The target is a bacterial protein containing a DUF2778 domain, and the binder is a nanobody (VHH).

Target sequence: MYRYHQSTGVFERDGVTLFTGYAGHGAGVNNPSLQQQHNVGPLPQGRYTMLQFVAKATKTGLGTIRLQPDPANQMFGRSAFCIHGDNSAHNRSASTGCIIIGRAPDRQAIWNDPDHDVEVVG

Starting nanobody: DVQLVESGGGLVNPGGSLRLSCAASGRTIRYDDMGWFRQAPGKEREFVVAISPDGRTYDAVSLEGRFTISRDNAKNTVYLQINSLRPEDTAVYYCASITLWDGADYSDASDYDYWGQGTLVTVSS

The predicted pose of the binder on its target:
Amino acid sequence: MYRYHQSTGVFERDGVTLFTGYAGHGAGVNNPSLQQQHNVGPLPQGRYTMLQFVAKATKTGLGTIRLQPDPANQMFGRSAFCIHGDNSAHNRSASTGCIIIGRAPDRQAIWNDPDHDVEVVG
Amino acid sequence: DVQLVESGGGLVNPGGSLRLSCAASGRTIRYDDMGWFRQAPGKEREFVVAISPDGRTYDAVSLEGRFTISRDNAKNTVYLQINSLRPEDTAVYYCASITLWDGADYSDASDYDYWGQGTLVTVSS
Repeated sequence: MYRYHQSTGVFERDGVTLFTGYAGHGAGVNNPSLQQQHNVGPLPQGRYTMLQFVAKATKTGLGTIRLQPDPANQMFGRSAFCIHGDNSAHNRSASTGCIIIGRAPDRQAIWNDPDHDVEVVG
Repeated sequence: DVQLVESGGGLVNPGGSLRLSCAASGRTIRYDDMGWFRQAPGKEREFVVAISPDGRTYDAVSLEGRFTISRDNAKNTVYLQINSLRPEDTAVYYCASITLWDGADYSDASDYDYWGQGTLVTVSS
């Protein structure tokens, strides 16, 4: 089970920290209280499944993992979240809610793991 | 070449029901969020309802749950069931898809990448 912590950006596997990234934009970066806010808050808390890997996505670049929310999640009308890379400036502004893990090989390794379950927590 | 083609529009009496279809070609919709919008004469296009790849739905609150979206991924098709039709539901209904995953809001038309040509629903007064 992968777990992403909204407040810290910690991305872990079975309790072991693998990466630190971010999700959200501006005041919403790593701010769980803004998870309902379109284009600002991180993706909402809940369970997700890694649905698809897109090797070269038009908008998000190399190595994009599409996330499918569990039916029980409260999504607040938000959708189409993924794990993708940072922008070329590496200035923590590439997300409007998606999880950013900066290195493409790291995202490939996440996808190659047969465990595609991700829980997003506060 | 991705195409979304709506069908099933027509003239209906108030209180009636109608089922619209949206057939997709050029890509599978299995991994796409799908939505319905409508545009009445002289008004801006408004969000009706959306459905996630796994079947989660999100409705416009102002439409009181009279609109139900469904999907049949095997047929690459999305449906809109409209119940308890009213004259104010007269509009062109558009099917649309979200295919570029960068975080989206279902009610924001600018987040939809492909659009159909629309099908007219007329509710007699």

The target's site combines strand residues, including Arg66 to Pro69, with loops carrying His38, Lys59 and the stretch from Met75 to Phe81. Numbering runs sequentially along each chain and follows no antibody scheme. All structures and outcomes here come from computation, not experiment. Each step changes the parent sequence, meaning the best nanobody so far.

## Step 1: position 101

What does phenylalanine in place of Trp101 do to target engagement? It probably weakens it, so tryptophan stays.

In CDR3, Trp101 rests against the target's Arg66, Leu67 and Ala80. The variant cannot be placed confidently, leaving its contacts unknown, but a smaller ring may cover this patch less well.

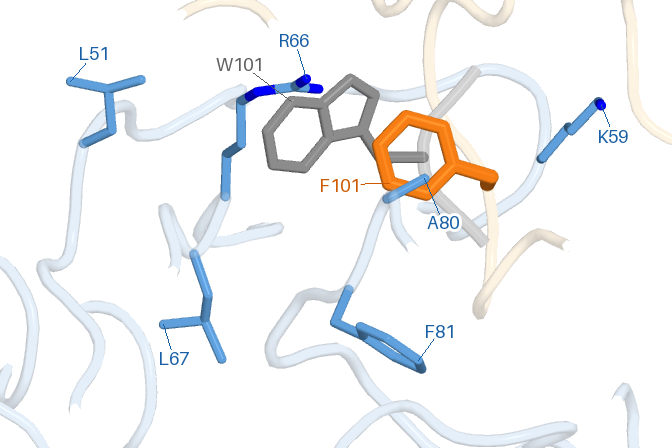
Phenylalanine replaces Trp101 near the target's Arg66, Leu67 and Ala80, with the old side chain gray, the new one orange and target residues blue. Each close-up shows one of several predicted models, with close polar atoms joined by dashes; the discussion ignores those that don't recur across predictions.

## Step 2: position 58

What is the expected effect on affinity of leucine in place of Tyr58? A decrease, and the change is dropped.

Tyr58, in CDR2, lies against the target's Phe76 and Gly77. No reliable binding arrangement emerges with leucine. A flat ring plausibly suits the exposed backbone of a glycine better than a branched chain does.

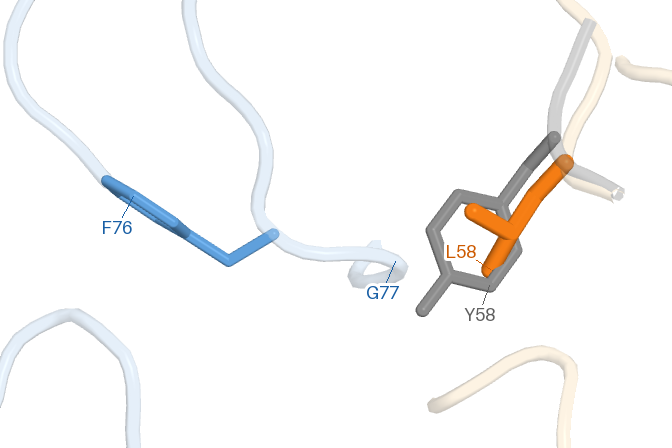
Leucine replaces Tyr58 beside the target's Phe76 and Gly77.

## Step 3: positions 100 and 108

Does aspartate in place of Leu100, with tyrosine in place of Asp108, sacrifice binding strength? No, predicted strength improves, and both join the parent sequence.

In CDR3, Leu100 only grazes the target's Thr58, whereas aspartate sits against Thr58 and the positively charged Lys59. Tyr108 turns a faint contact with the target's His38 into packing. That lysine's salt bridge shifts from the binder's Asp102 to Asp113, while Trp101 loses the target's Leu67 and Asp111 loses its hydrogen bond to His38. This step alone cannot apportion the credit.

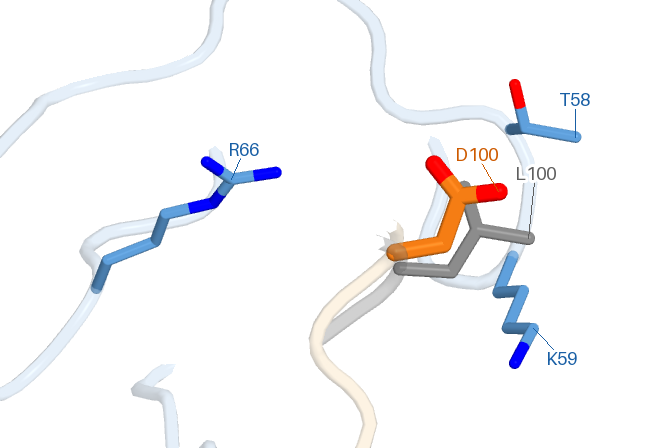
Aspartate replaces Leu100 near the target's Thr58, Lys59 and Arg66.

## Step 4: position 107

Would ordering lysine in place of Ser107 give me a better binder? Yes, by prediction, and it is carried forward.

Ser107, in CDR3, has no lasting contact, and lysine merely brushes the target's Phe76. The benefit may be indirect: the binder's Asp105 now meets the target's Arg78, and Asp111 regains its hydrogen bond to the target's His38.

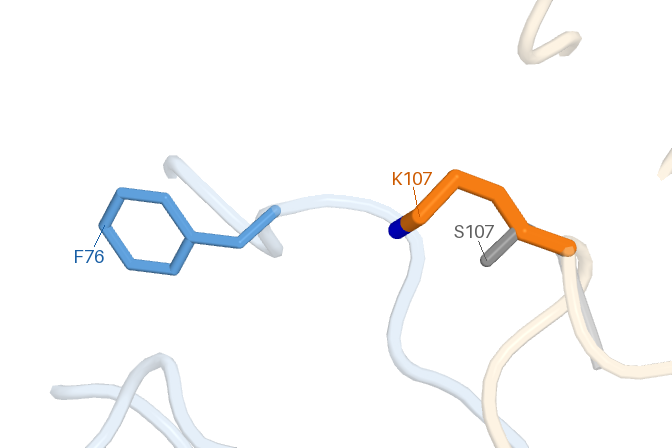
Lysine replaces Ser107 near the target's Phe76.

## Step 5: positions 105 and 108

True or false: with glutamate in place of Asp105 and asparagine in place of Tyr108, the nanobody binds less well than the parent sequence. True, it is predicted to bind far less well, and neither is kept.

Both original residues touch the target's His38, and Asp105 also touches Arg78. The variant's placement is uncertain. Lengthening the acid or removing the ring could each disturb this cluster.

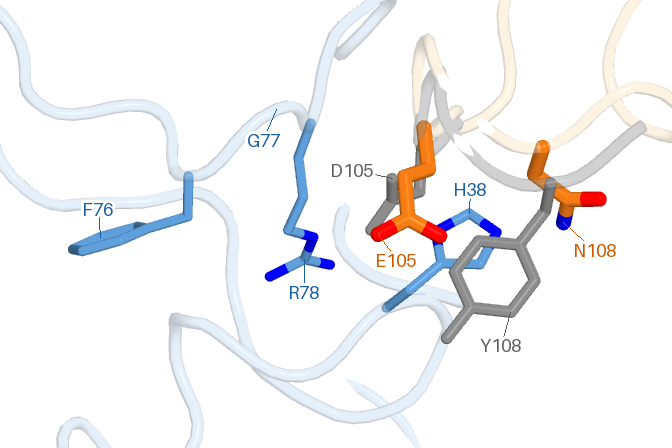
Glutamate replaces Asp105 and asparagine replaces Tyr108 near the target's His38 and Arg78.

## Step 6: positions 58 and 111

Where does leucine in place of Tyr58, with tyrosine in place of Asp111, stand against the parent sequence? Far behind in predicted binding, so both are discarded.

Tyr58's packing on the target's Phe76 and Gly77 and Asp111's hydrogen bond to the target's His38 give way to a complex too uncertain to read. Leu58 was already unfavorable alone, and a bulky ring at CDR3 position 111 may add to the harm.

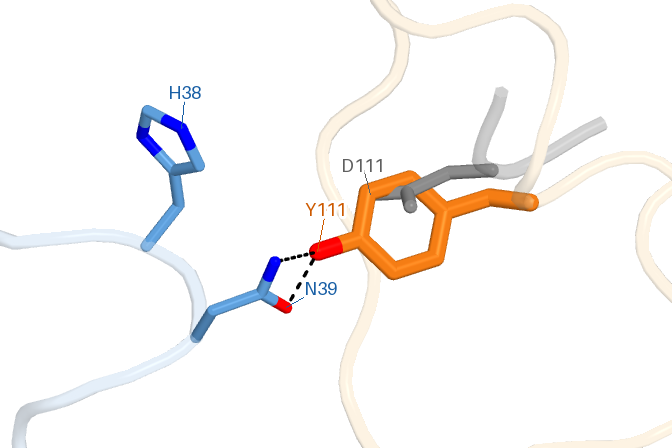
Tyrosine replaces Asp111 near the target's His38 and Asn39.

## Step 7: positions 56 and 106

How does target engagement respond to tryptophan in place of Arg56 and phenylalanine in place of Tyr106? It probably weakens, and the parent sequence stands.

In CDR2, tryptophan presses on the target's Pro71 and Met75, which arginine only skims in the parent sequence. In CDR3, Phe106 retains tyrosine's contacts with the target's Gly77 and Ser79. The binder's Asp33 gains a hydrogen bond to that serine, but Asp102 loses its backbone bond to the target's Ala80. Extra packing does not guarantee a gain, and neither change can be blamed alone.

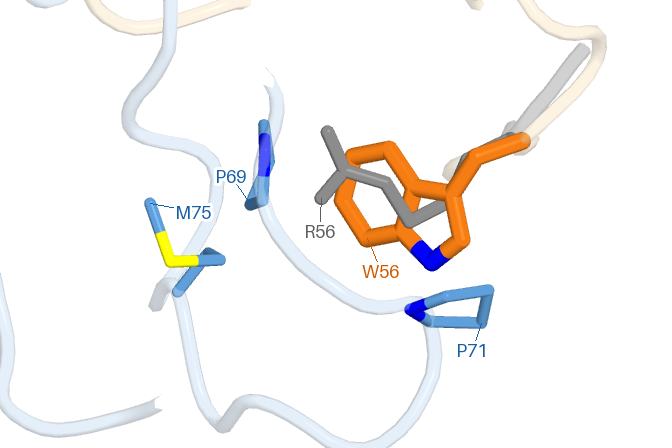
Tryptophan replaces Arg56 beside the target's Pro69, Pro71 and Met75.

## Step 8: positions 54 and 105

What is expected of affinity with phenylalanine in place of Asp54 and isoleucine in place of Asp105? A large decrease, so both aspartates remain.

Asp54, in CDR2, contacts the target's Gln68, and Asp105 contacts the target's His38 and Arg78. The variant yields no trustworthy structure. Hydrophobic groups may suit these polar neighbors poorly, though either change could be responsible.

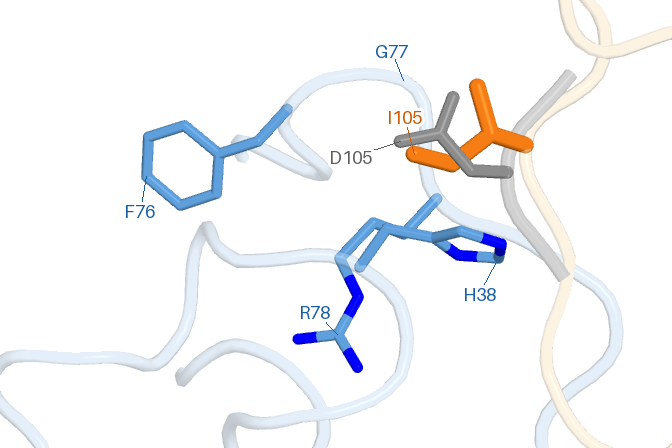
Isoleucine replaces Asp105 near the target's His38 and Arg78.

## Step 9: positions 102 and 104

Do tryptophan in place of Asp102 and histidine in place of Ala104 cost binding strength? Yes, modelled strength falls, and the pair is set aside.

Both CDR3 positions keep their backbone hydrogen bonds, to the target's Ala80, Thr96 and Ser79. His104 adds packing on the target's Ser79 and Ala80, while Trp102 holds on to Lys59 but loses Thr60. The binder's Asp33 and Arg56 gain hydrogen bonds, but Thr99 loses one to the target's Arg66, and Tyr58 leaves the target's Phe76. The added bulk may shift this closely fitted loop.

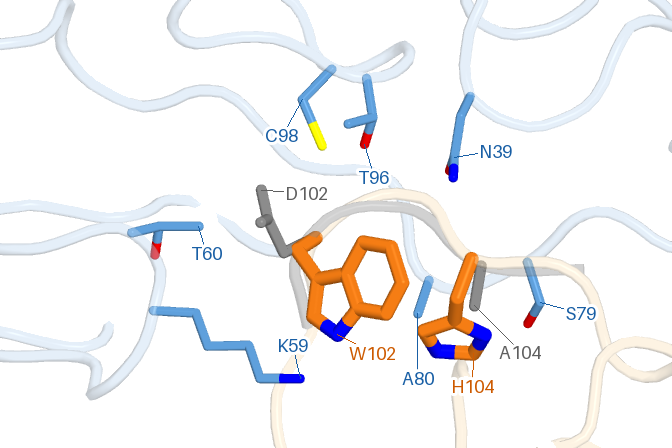
Tryptophan replaces Asp102 and histidine replaces Ala104 near the target's Lys59, Ser79 and Ala80.

## Step 10: position 111

Is asparagine in place of Asp111 worth ordering for better binding? No, it is predicted to be far worse, and aspartate stays.

Aspartate hydrogen-bonds to the target's His38, while the asparagine variant has no dependable placement. The two side chains are nearly the same size, which suggests that the charged carboxylate matters.

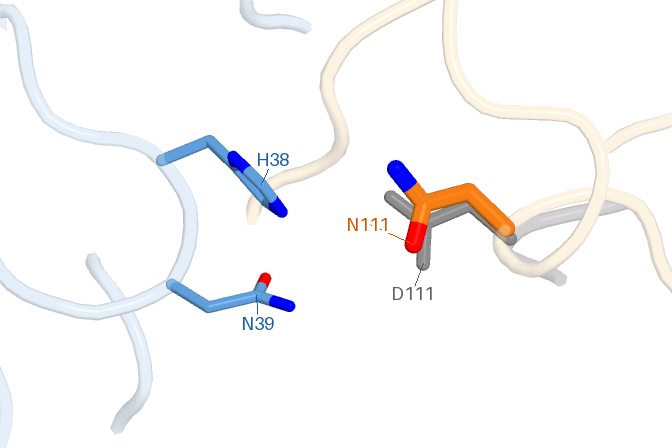
Asparagine replaces Asp111 near the target's His38 and Asn39.

## Step 11: position 106

True or false: leucine in place of Tyr106 leaves the nanobody binding less well. False; it is expected to bind better, and leucine enters the parent sequence.

Leucine keeps the backbone bond to the target's Gly77 and the packing on Ser79, but no longer packs on the glycine. The binder's Asp33 gains a hydrogen bond to that serine, and Arg56 bonds to the backbone of the target's Asp70 and Pro71. Meanwhile, Tyr31 and Tyr58 lose the target's Gln52 and Phe76, respectively. A smaller side chain may let the loops settle, although the same new bonds appeared in step 9 without an overall gain.

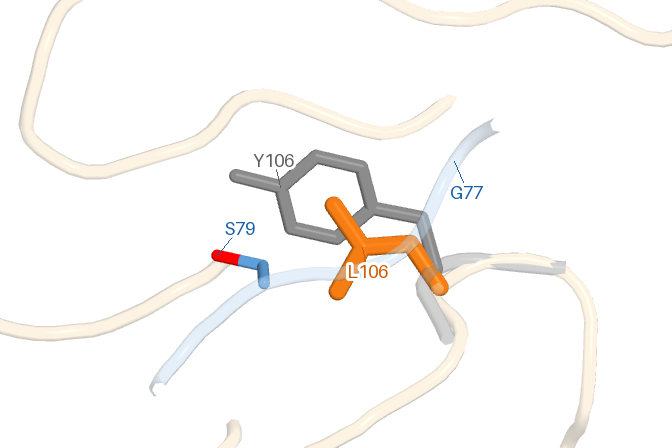
Leucine replaces Tyr106 beside the target's Gly77 and Ser79.

## Step 12: position 54

Where does tyrosine in place of Asp54 leave the nanobody relative to the parent sequence? Behind in computed binding, so it is not adopted.

Tyrosine keeps aspartate's contact with the target's Gln68, adds Pro69 and hydrogen-bonds to Ser79. The binder's Tyr31 and Trp101 gain packing too. These contacts do not explain the decline.

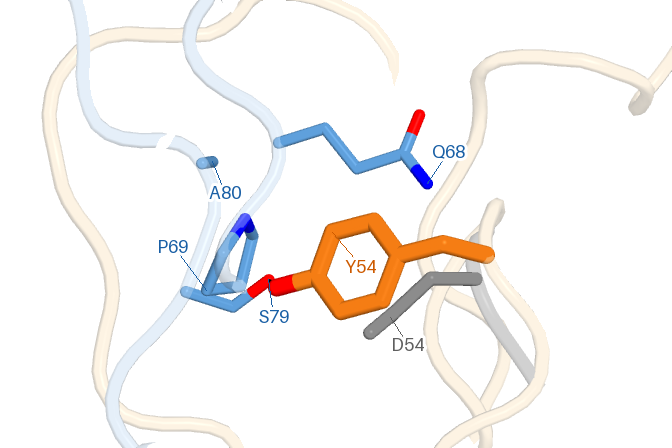
Tyrosine replaces Asp54 near the target's Gln68, Pro69 and Ser79.

## Step 13: position 111

What follows for target engagement from glutamate in place of Asp111? Probably weaker engagement, and aspartate is retained.

Aspartate now both hydrogen-bonds to and packs against the target's His38, whereas glutamate keeps only the bond. Together with the asparagine result, this suggests that both charge and short reach matter.

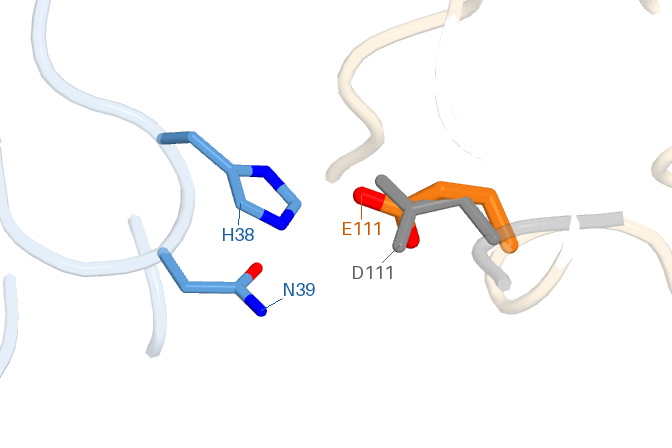
Glutamate replaces Asp111 near the target's His38 and Asn39.

## Step 14: position 100

Which way is affinity expected to move with leucine in place of Asp100? Down, so the reversal is rejected.

Asp100 packs on the target's Thr58 and Lys59 and hydrogen-bonds to their backbone. Leucine keeps only the packing on the lysine, whose salt bridge passes from the binder's Asp113 back to Asp102. The binder also loses contacts with the target's Leu67 and Gln68. This isolates one change from step 3 and supports a small, polar acid here.

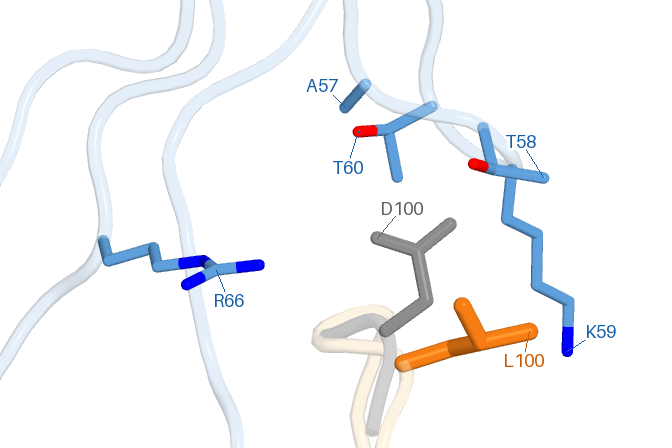
Leucine replaces Asp100 near the target's Thr58 and Lys59.

## Step 15: position 108

Does threonine in place of Tyr108 give up binding strength? Yes, a great deal of predicted strength, so tyrosine remains.

The ring lies against the target's His38, which threonine scarcely reaches. The binder's Asp111 also stops packing on that histidine, and Asp105 leaves the target's Arg78. Tyrosine seems to support the whole cluster, consistent with the poorer results for aspartate and asparagine here, although those came in paired changes.

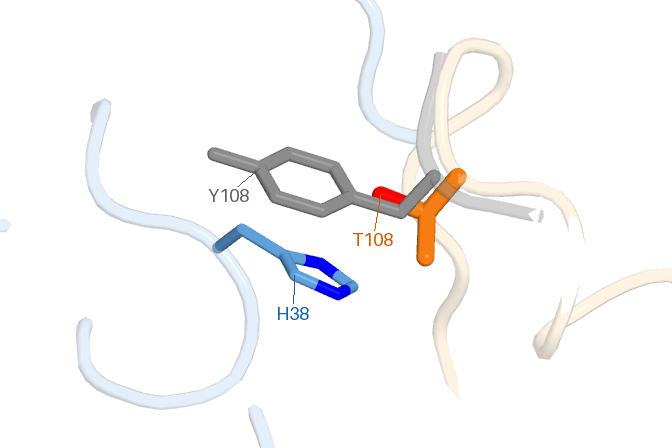
Threonine replaces Tyr108 beside the target's His38.

## Step 16: position 53

Would ordering phenylalanine in place of Pro53 get me a better binder? Yes, a far better one by prediction, and it becomes the parent sequence.

In CDR2, proline makes only glancing contact with the target's Ser79. Phenylalanine reaches the target's Gln68 and Pro69, probably covering an underused surface, as aromatic rings pair well with proline. The binder's Trp101 trades the target's Leu67 for Cys82, and Asp102 regains its salt bridge to the target's Lys59. Asp54 loses the target's Gln68, and Arg56 loses its bond to the target's Pro71.

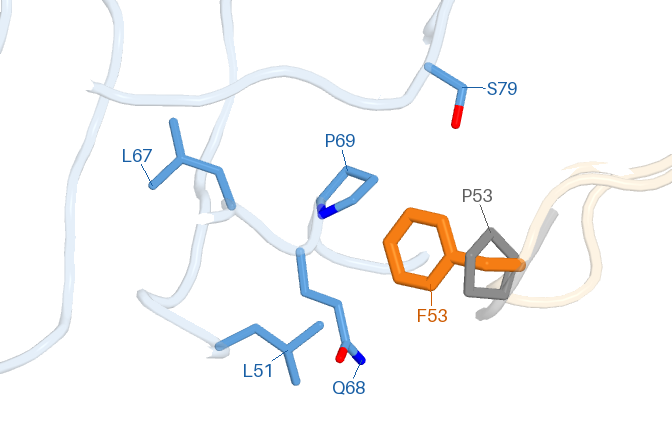
Phenylalanine replaces Pro53 near the target's Gln68, Pro69 and Ser79.

## Step 17: position 101

True or false: with tyrosine in place of Trp101, binding falls short of the parent sequence. True, modelled binding is weaker, and tryptophan is kept.

Both rings touch the target's Arg66, Ala80 and Cys82. The binder's Arg56 and Asp102 each gain a hydrogen bond, but the target's Lys59 loses its hydrogen bond with Asp100 and its salt bridge with Asp102. With phenylalanine also unfavorable, the larger indole ring appears to seat this loop best.

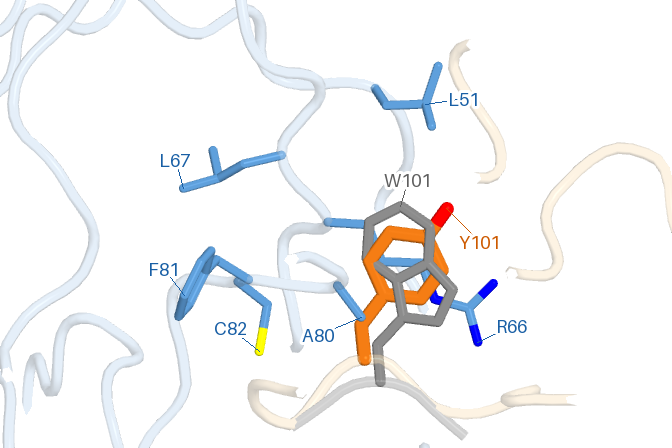
Tyrosine replaces Trp101 near the target's Arg66, Ala80 and Cys82.

## What the predictions favor

The best design comes from step 16 and carries Phe53, Asp100, Leu106, Lys107 and Tyr108. It is predicted to bind far better than the starting nanobody, with a confidently modelled interface.

Final nanobody: DVQLVESGGGLVNPGGSLRLSCAASGRTIRYDDMGWFRQAPGKEREFVVAISFDGRTYDAVSLEGRFTISRDNAKNTVYLQINSLRPEDTAVYYCASITDWDGADLKYASDYDYWGQGTLVTVSS

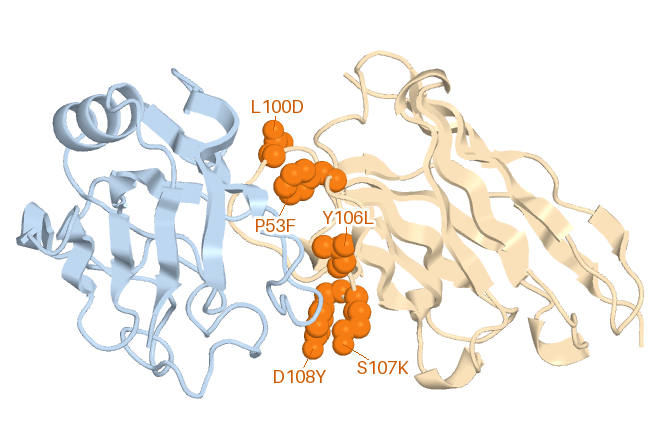
The whole final complex shows the target in pale blue, the binder in pale orange and side chains that differ from the start as orange spheres.

The predictions favor aromatic side chains at particular binder positions: Phe53 against the target's Gln68 and Pro69, Tyr58 against Gly77, Trp101 over Arg66, Ala80 and Cys82, and Tyr108 against His38. They also favor short acids, with the binder's Asp111 at the target's His38 and Asp100 at Lys59, where Asp102 and Asp113 supply salt bridges.

The binder's Gly103, Ala104 and Leu106 make backbone hydrogen bonds to the target's Ala80, Ser79 and Gly77. Leucine is preferred to tyrosine at 106, and lysine to serine at 107, perhaps through indirect effects.

The predictions argue against smaller side chains at 58, 101 or 108, a neutral or longer one at 111, leucine at 100 and tyrosine at 54. Replacing the binder's Arg56, Asp102, Ala104 or Asp105 also looks unpromising, though that evidence comes only from paired changes.